# Side-chain swaps at a nanobody interface

The target is a bacterial DUF2384 domain-containing protein.

Target sequence: MATLAPEAADRGAVLTAAVARIADLWQWNNGRLGQVLGLSPATVSRLRHGQARLDPASKSFEAGQFLLRLFRSLDALLGSDDDAARRWLEADNLDLGGKPIDHVGTMRGLMGLCDYVDAWRARV

Starting nanobody sequence: QVQLQESGGGLVQPGGSLRLSCAASGSVSGILEMGWYRQAPGKQREPVAISLTRSVTYYAEPVKGRFTISRDNAQNKVYLQMNSLKPEDTAVYYCWLDLSSQPPGSWGQGTQVTVSS

Modelled complex:
């Protein structure tokens, strides 16, 4: 909840633009972003074209906040290299027993991935 | 506690430009996002430009193509370059930081921008 100023208007618009941009940078289709947000590919298409916005009271908004957190953690770990982050998500990871991207479809998996990346960043 | 000081506002004619700056002081570490908000009389404070990460930036539709946010992470500063200013841009402009290690702060006094003939 510390991602956006709490008393400002248009919090849904800000987060919608953020998750749409993240999906572009990671070359995610509407199906993948939809799995993260719990939304149909058609609804995601409207979000990505500025024709809809996430509702700040929704679980989709909460999932979007964790997606932004994951993006920030990978950005910090990998030196702002979006292609490296995309490849990291898609490569087999022995600690996770598979591909990190397979964990983003549930809130528990997304949160666990955030924690994993943050713990890895603490290793020097 | 982090303290924010906005500056660079003023009176400018339509079509003019201004550059706002925001200096953060105090225990500034772990900046997650930085941004500019504005509040016109009788309206709710609204986002203008927010740097959510180094590569993910939000601009409100009325300012796209005219305003540019930039960050100086080494100096903990954020800037807003405002070009082609219009009367409807008249507002008090506030900056905001979101920090991983500190509770949310209070809004500062802001800096007044007035666009008028």

All structures and binding effects described here come from computation, not from measurement.

## CDR2 and CDR1 against the target helices

The starting nanobody is the first reference. If T53->P is made, the binder is predicted to bind much worse. In the reference, T53 of CDR2 rests against target F71, but the variant cannot be placed reliably on the target. Proline removes a backbone NH and restricts the backbone, so it may distort the loop.

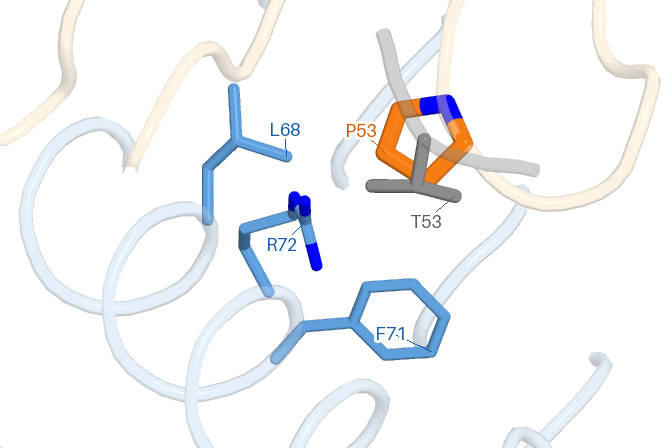
T53->P is shown with the old side chain in gray, the new one in orange, and target L68, F71 and R72 in blue. Throughout, dashed lines are the polar contacts of just the one model drawn; only those that persist from model to model count as bonds in the text.

Once I50->M is introduced in CDR2, the nanobody becomes a far weaker binder in the prediction. I50 leans on target V14, whereas methionine finds no lasting partner, and binder L32 loses its backbone hydrogen bond to target R72. Both side chains are hydrophobic, so the stiffer, branched shape of isoleucine probably matters.

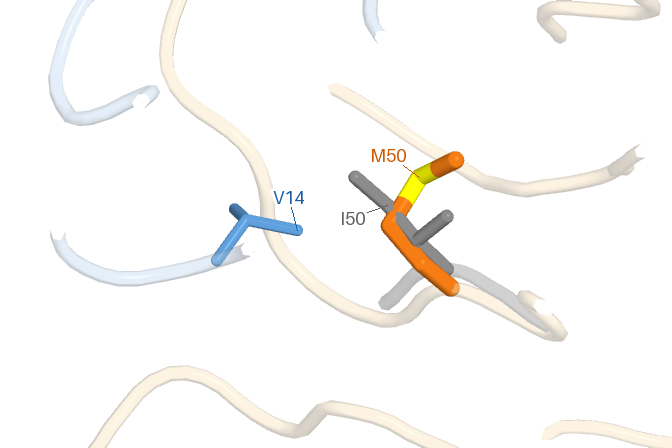
I50->M is shown beside target V14.

With the Y58->P variant, binding is expected to fall sharply relative to the reference. Y58 of CDR2 covers target A13, V14 and A17, small helix residues that suit a broad ring. The variant has no dependable bound structure, plausibly because proline cannot cover that surface.

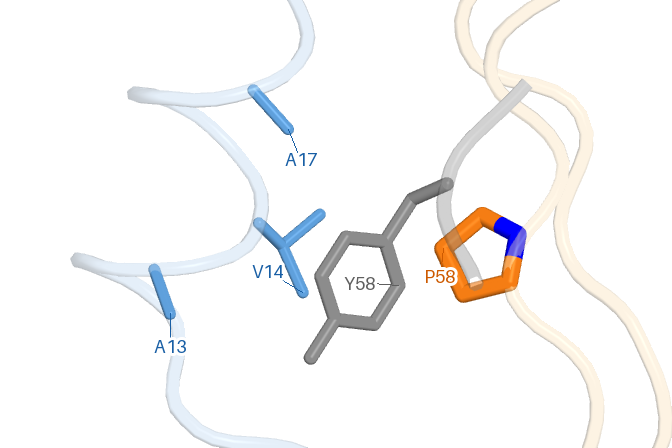
Y58->P is shown with target A13, V14 and A17.

There is reason to expect that E33->L in CDR1 makes binding much weaker. E33 forms a salt bridge with target R72, while leucine only grazes target T3, and the binder shifts. Binder L32 and L52 lose their backbone hydrogen bonds to R72, and L52 trades target V14 for F71. A new salt bridge from binder R54 to target D82 and a hydrogen bond from binder S55 to target R21 apparently do not compensate.

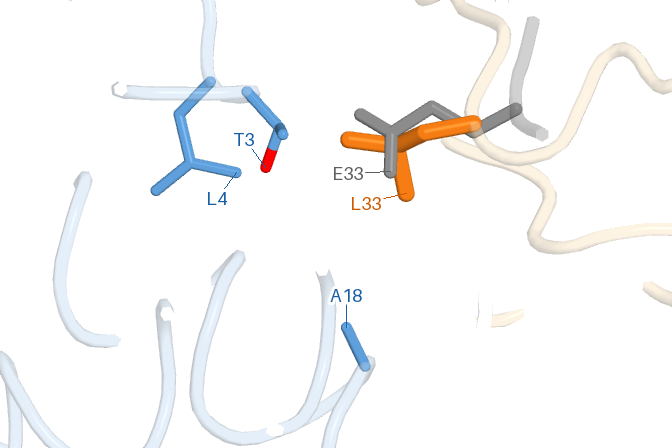
E33->L is shown near target T3, L4 and A18, with the old binder overlaid on the new pose.

L52->M within CDR2 disfavors predicted binding. L52 nestles against target V14, A18 and L68 while its backbone bonds to target R72. Methionine keeps only V14 and A18, although binder S55 gains a backbone hydrogen bond to target R21. A flexible hydrophobic chain seems an imperfect substitute for leucine.

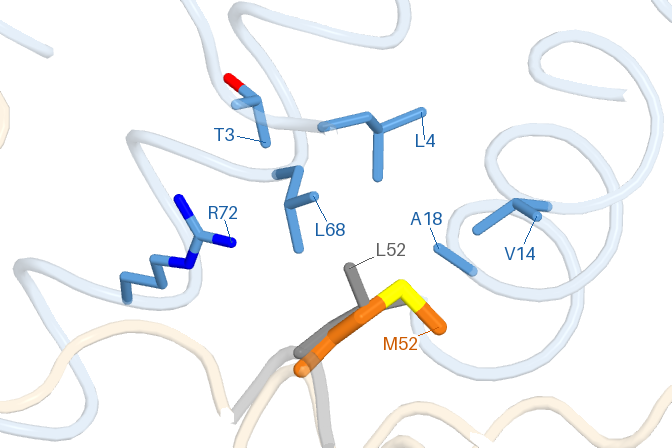
L52->M is shown among target V14, A18, L68 and R72.

If T53->N is made, the binder is expected to bind far worse. No credible complex emerges to show what replaces the threonine's contact with target F71. Asparagine is more polar and lacks a methyl group, which may make it a poorer neighbor for that ring.

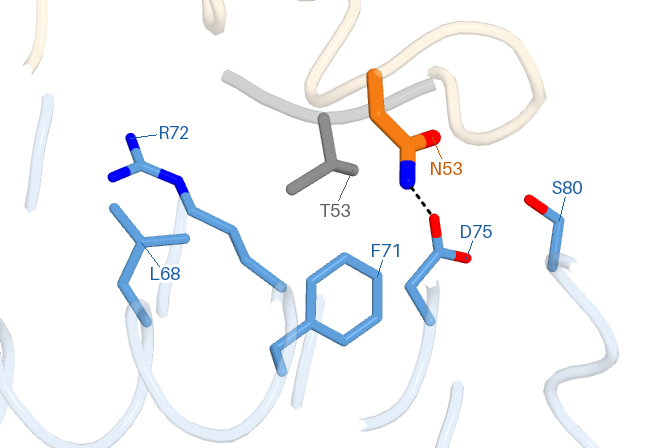
T53->N is shown with target L68, F71, R72, D75 and S80.

Once Y58->V is introduced, the modelled binder becomes much weaker. Valine still meets target V14 and A17 but no longer reaches A13, and binder I50 and L52 both come away from V14. Taken with the proline variant, this suggests that a large side chain here covers the helix and helps seat its neighbors.

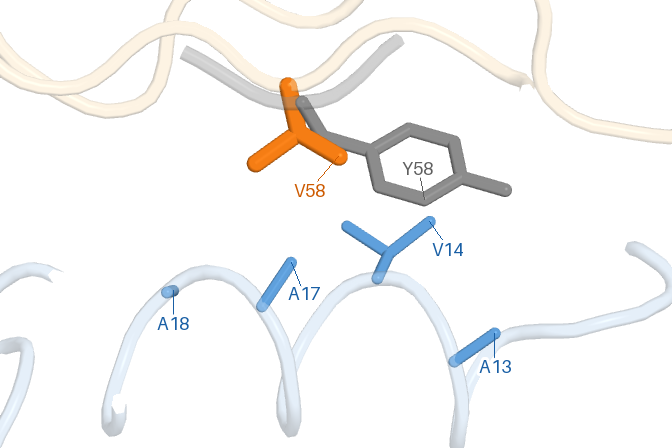
Y58->V is shown against target A13, V14, A17 and A18.

For the L52->S variant, binding is expected to drop far below that of the reference. The bound arrangement is too uncertain to read new contacts from. Serine is probably too small and polar for the hydrophobic patch that leucine occupies around target V14 and A18.

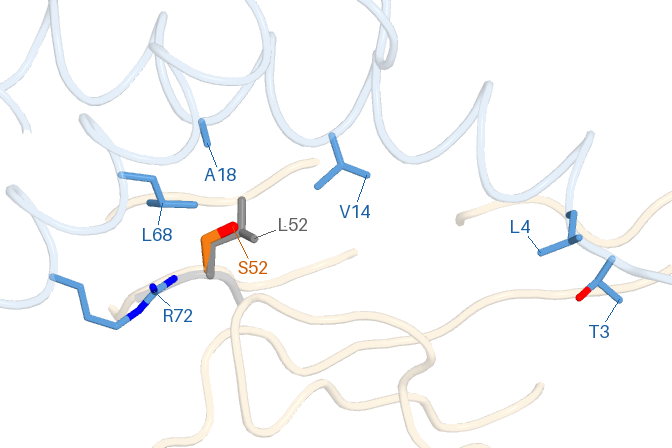
L52->S is shown near target V14, A18, L68 and R72.

There is reason to expect that T53->I weakens binding greatly. Isoleucine keeps threonine's branching and might seem a natural partner for target F71, yet the variant has no trustworthy placement. With proline and asparagine also disfavored, the site may need threonine's particular combination of small size and a hydroxyl group.

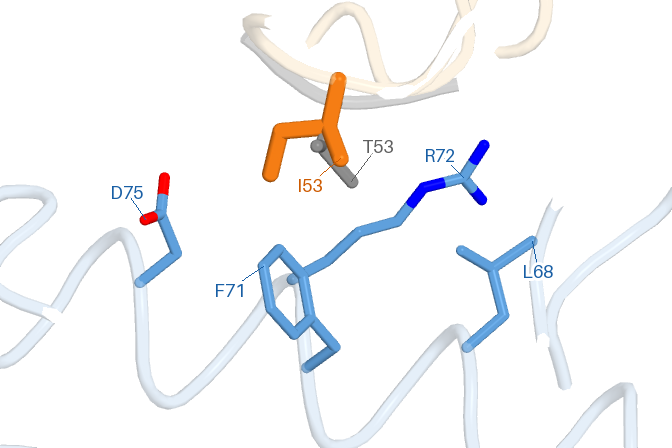
T53->I is shown beside target L68, F71, R72 and D75.

L52->V strongly disfavors binding in the prediction. Valine is hydrophobic, but it yields no convincing complex. It is shorter than leucine and branches closer to the backbone, so it may fail to reach across target V14 and A18.

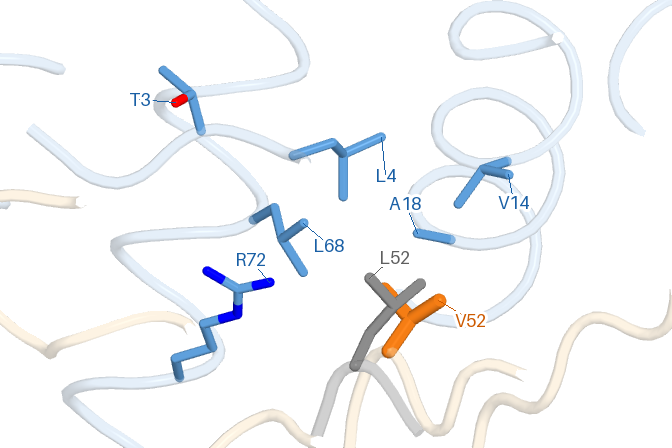
L52->V is shown with target V14, A18, L68 and R72.

If L32->W is made in CDR1, the binder is predicted to bind worse. L32 lies against target R72 and bonds to it through the backbone, while tryptophan holds no stable contact. The binder shifts: its T53 meets R72, its Y37 moves from target A5 and A8 to P6, and its W107 bonds to the backbone of target L4. Binder R45 also loses its backbone hydrogen bond with target A9. The bulky ring may simply not fit where leucine does.

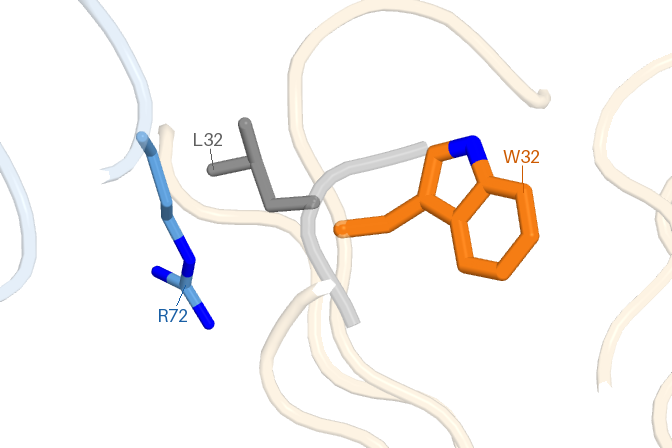
L32->W is shown next to target R72.

Once L52->Y is introduced, the nanobody is predicted to become a far weaker binder. Its position on the target is unresolved, but tyrosine is plausibly too large for leucine's place by target V14 and A18. The starting nanobody remains the reference.

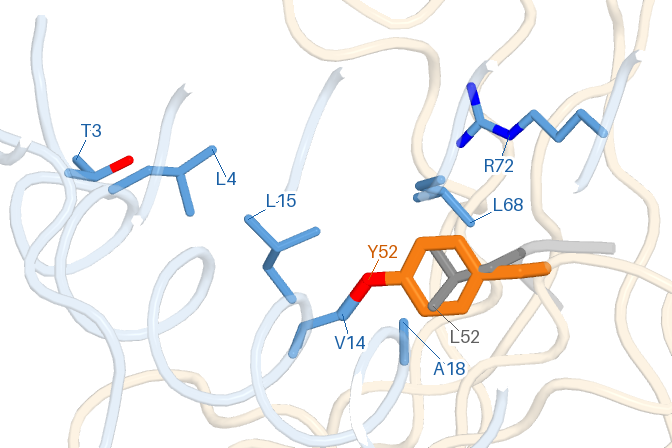
L52->Y is shown among target V14, L15, A18, L68 and R72.

## The CDR2 edge near target L25 and D82

With the S55->T variant, binding is expected to increase relative to the reference. Like serine, threonine only brushes target R21, L25, F71 and D82, so local contacts do not explain the gain. Elsewhere, binder Y37 moves from target A5 and A8 to P6, binder W107 meets P6 and bonds to the backbone of target L4, and binder E33 loses its salt bridge with target R72. Similar framework changes accompany L32->W, so they are no sure cause. This variant becomes the reference.

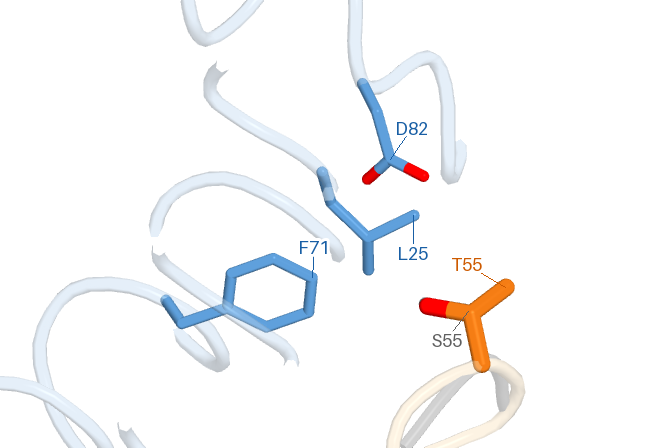
S55->T is shown with target L25, F71 and D82.

There is reason to expect that T55->K makes binding stronger. Where threonine hardly reaches the target, lysine forms salt bridges with target D75 and D82 and lies against target L25 and S80. It also hydrogen-bonds to the side chain and backbone of S80, and its own backbone bonds to target R21. The likely lesson is that a long carbon chain can carry a positive charge to acidic residues that a short one cannot engage. The K55 variant is the new reference.

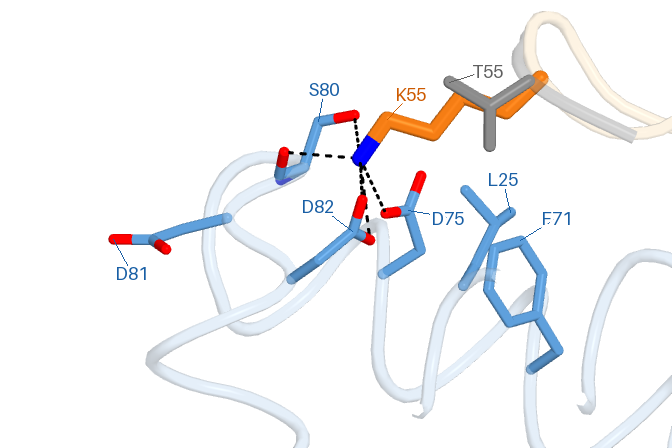
T55->K is shown among target L25, F71, D75, S80, D81 and D82.

## The surface around target R72 and V14

E33->L, now made alongside K55, strongly disfavors predicted binding. In this reference E33 only skims target R72, and leucine makes similarly faint contact with target T3, L4 and R72. Binder Y37 returns from target P6 to A5 and A8, and binder Q44 meets target A9. Meanwhile, binder K55 loses its backbone bond to target R21, and binder Y58 leaves target A13. The swap is costly even without a salt bridge to break, so glutamate may matter for how the whole binder sits.

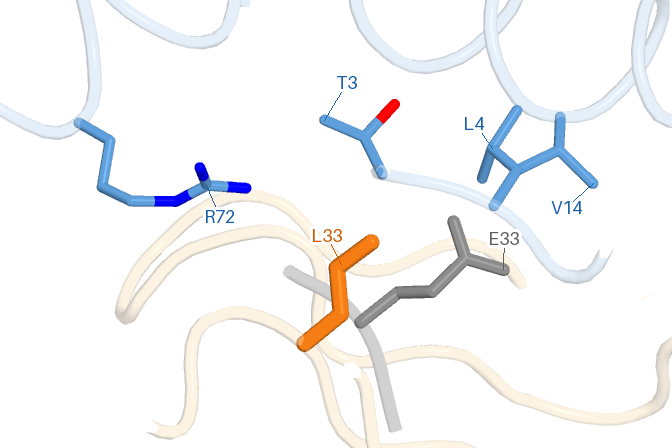
E33->L is shown near target T3, L4, V14 and R72.

If L52->K is made, the binder is expected to bind much worse. L52 in the reference contacts target V14 and A18 and bonds through its backbone to target R72, whereas the variant gives no reliable complex. Lysine here would probably bury a charge against a hydrophobic surface and close to a positive arginine.

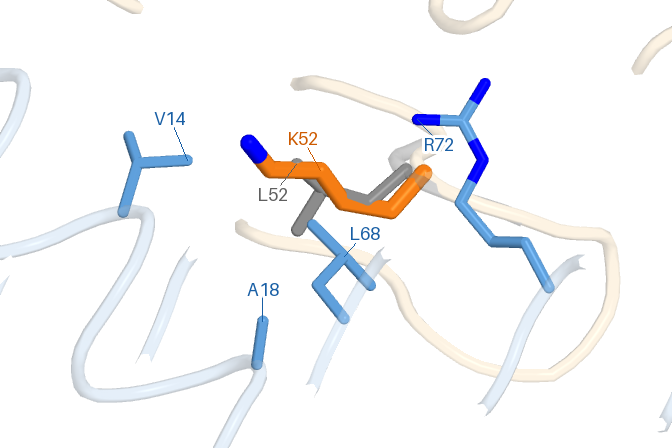
L52->K is shown beside target V14, A18, L68 and R72.

## The whole interface

The best design differs from the start only by S55->K, reached by way of threonine. It is predicted to bind far better than the starting nanobody, and its interface is modelled with confidence.

Final sequence: QVQLQESGGGLVQPGGSLRLSCAASGSVSGILEMGWYRQAPGKQREPVAISLTRKVTYYAEPVKGRFTISRDNAQNKVYLQMNSLKPEDTAVYYCWLDLSSQPPGSWGQGTQVTVSS

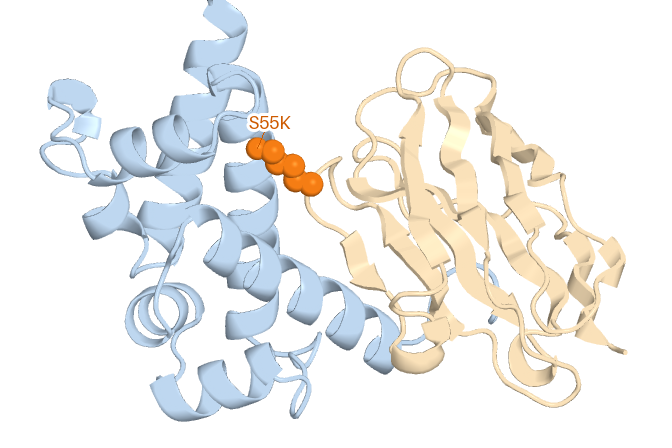
The final complex is shown with the target in pale blue, the binder in pale orange and the S55->K side chain as orange spheres.

The predictions favor a binder whose CDR2 fits closely against the target helices. That means isoleucine at binder position 50 on target V14, leucine at 52 on V14 and A18, threonine at 53 by F71 and R72, and a broad tyrosine at 58 across A13, V14 and A17. At position 55, they favor a long, positive side chain that reaches target D75, S80 and D82.

In CDR1, they favor keeping L32 against target R72 and retaining E33, although its role is unclear. Binder V56 touches target A18, R21 and F71, binder P47 meets target D10 and V14, and binder Y37, W96 and W107 gather on target P6, but no swap tests these positions.

The predictions argue against proline at binder positions 53 and 58, a small residue at 58, bulky rings at 32 and 52, and polar or charged groups at 52. Even mild hydrophobic swaps at 50, 52 and 53 lower predicted binding, so the favored design preserves the shape of this core and adds complementary charge at its edge.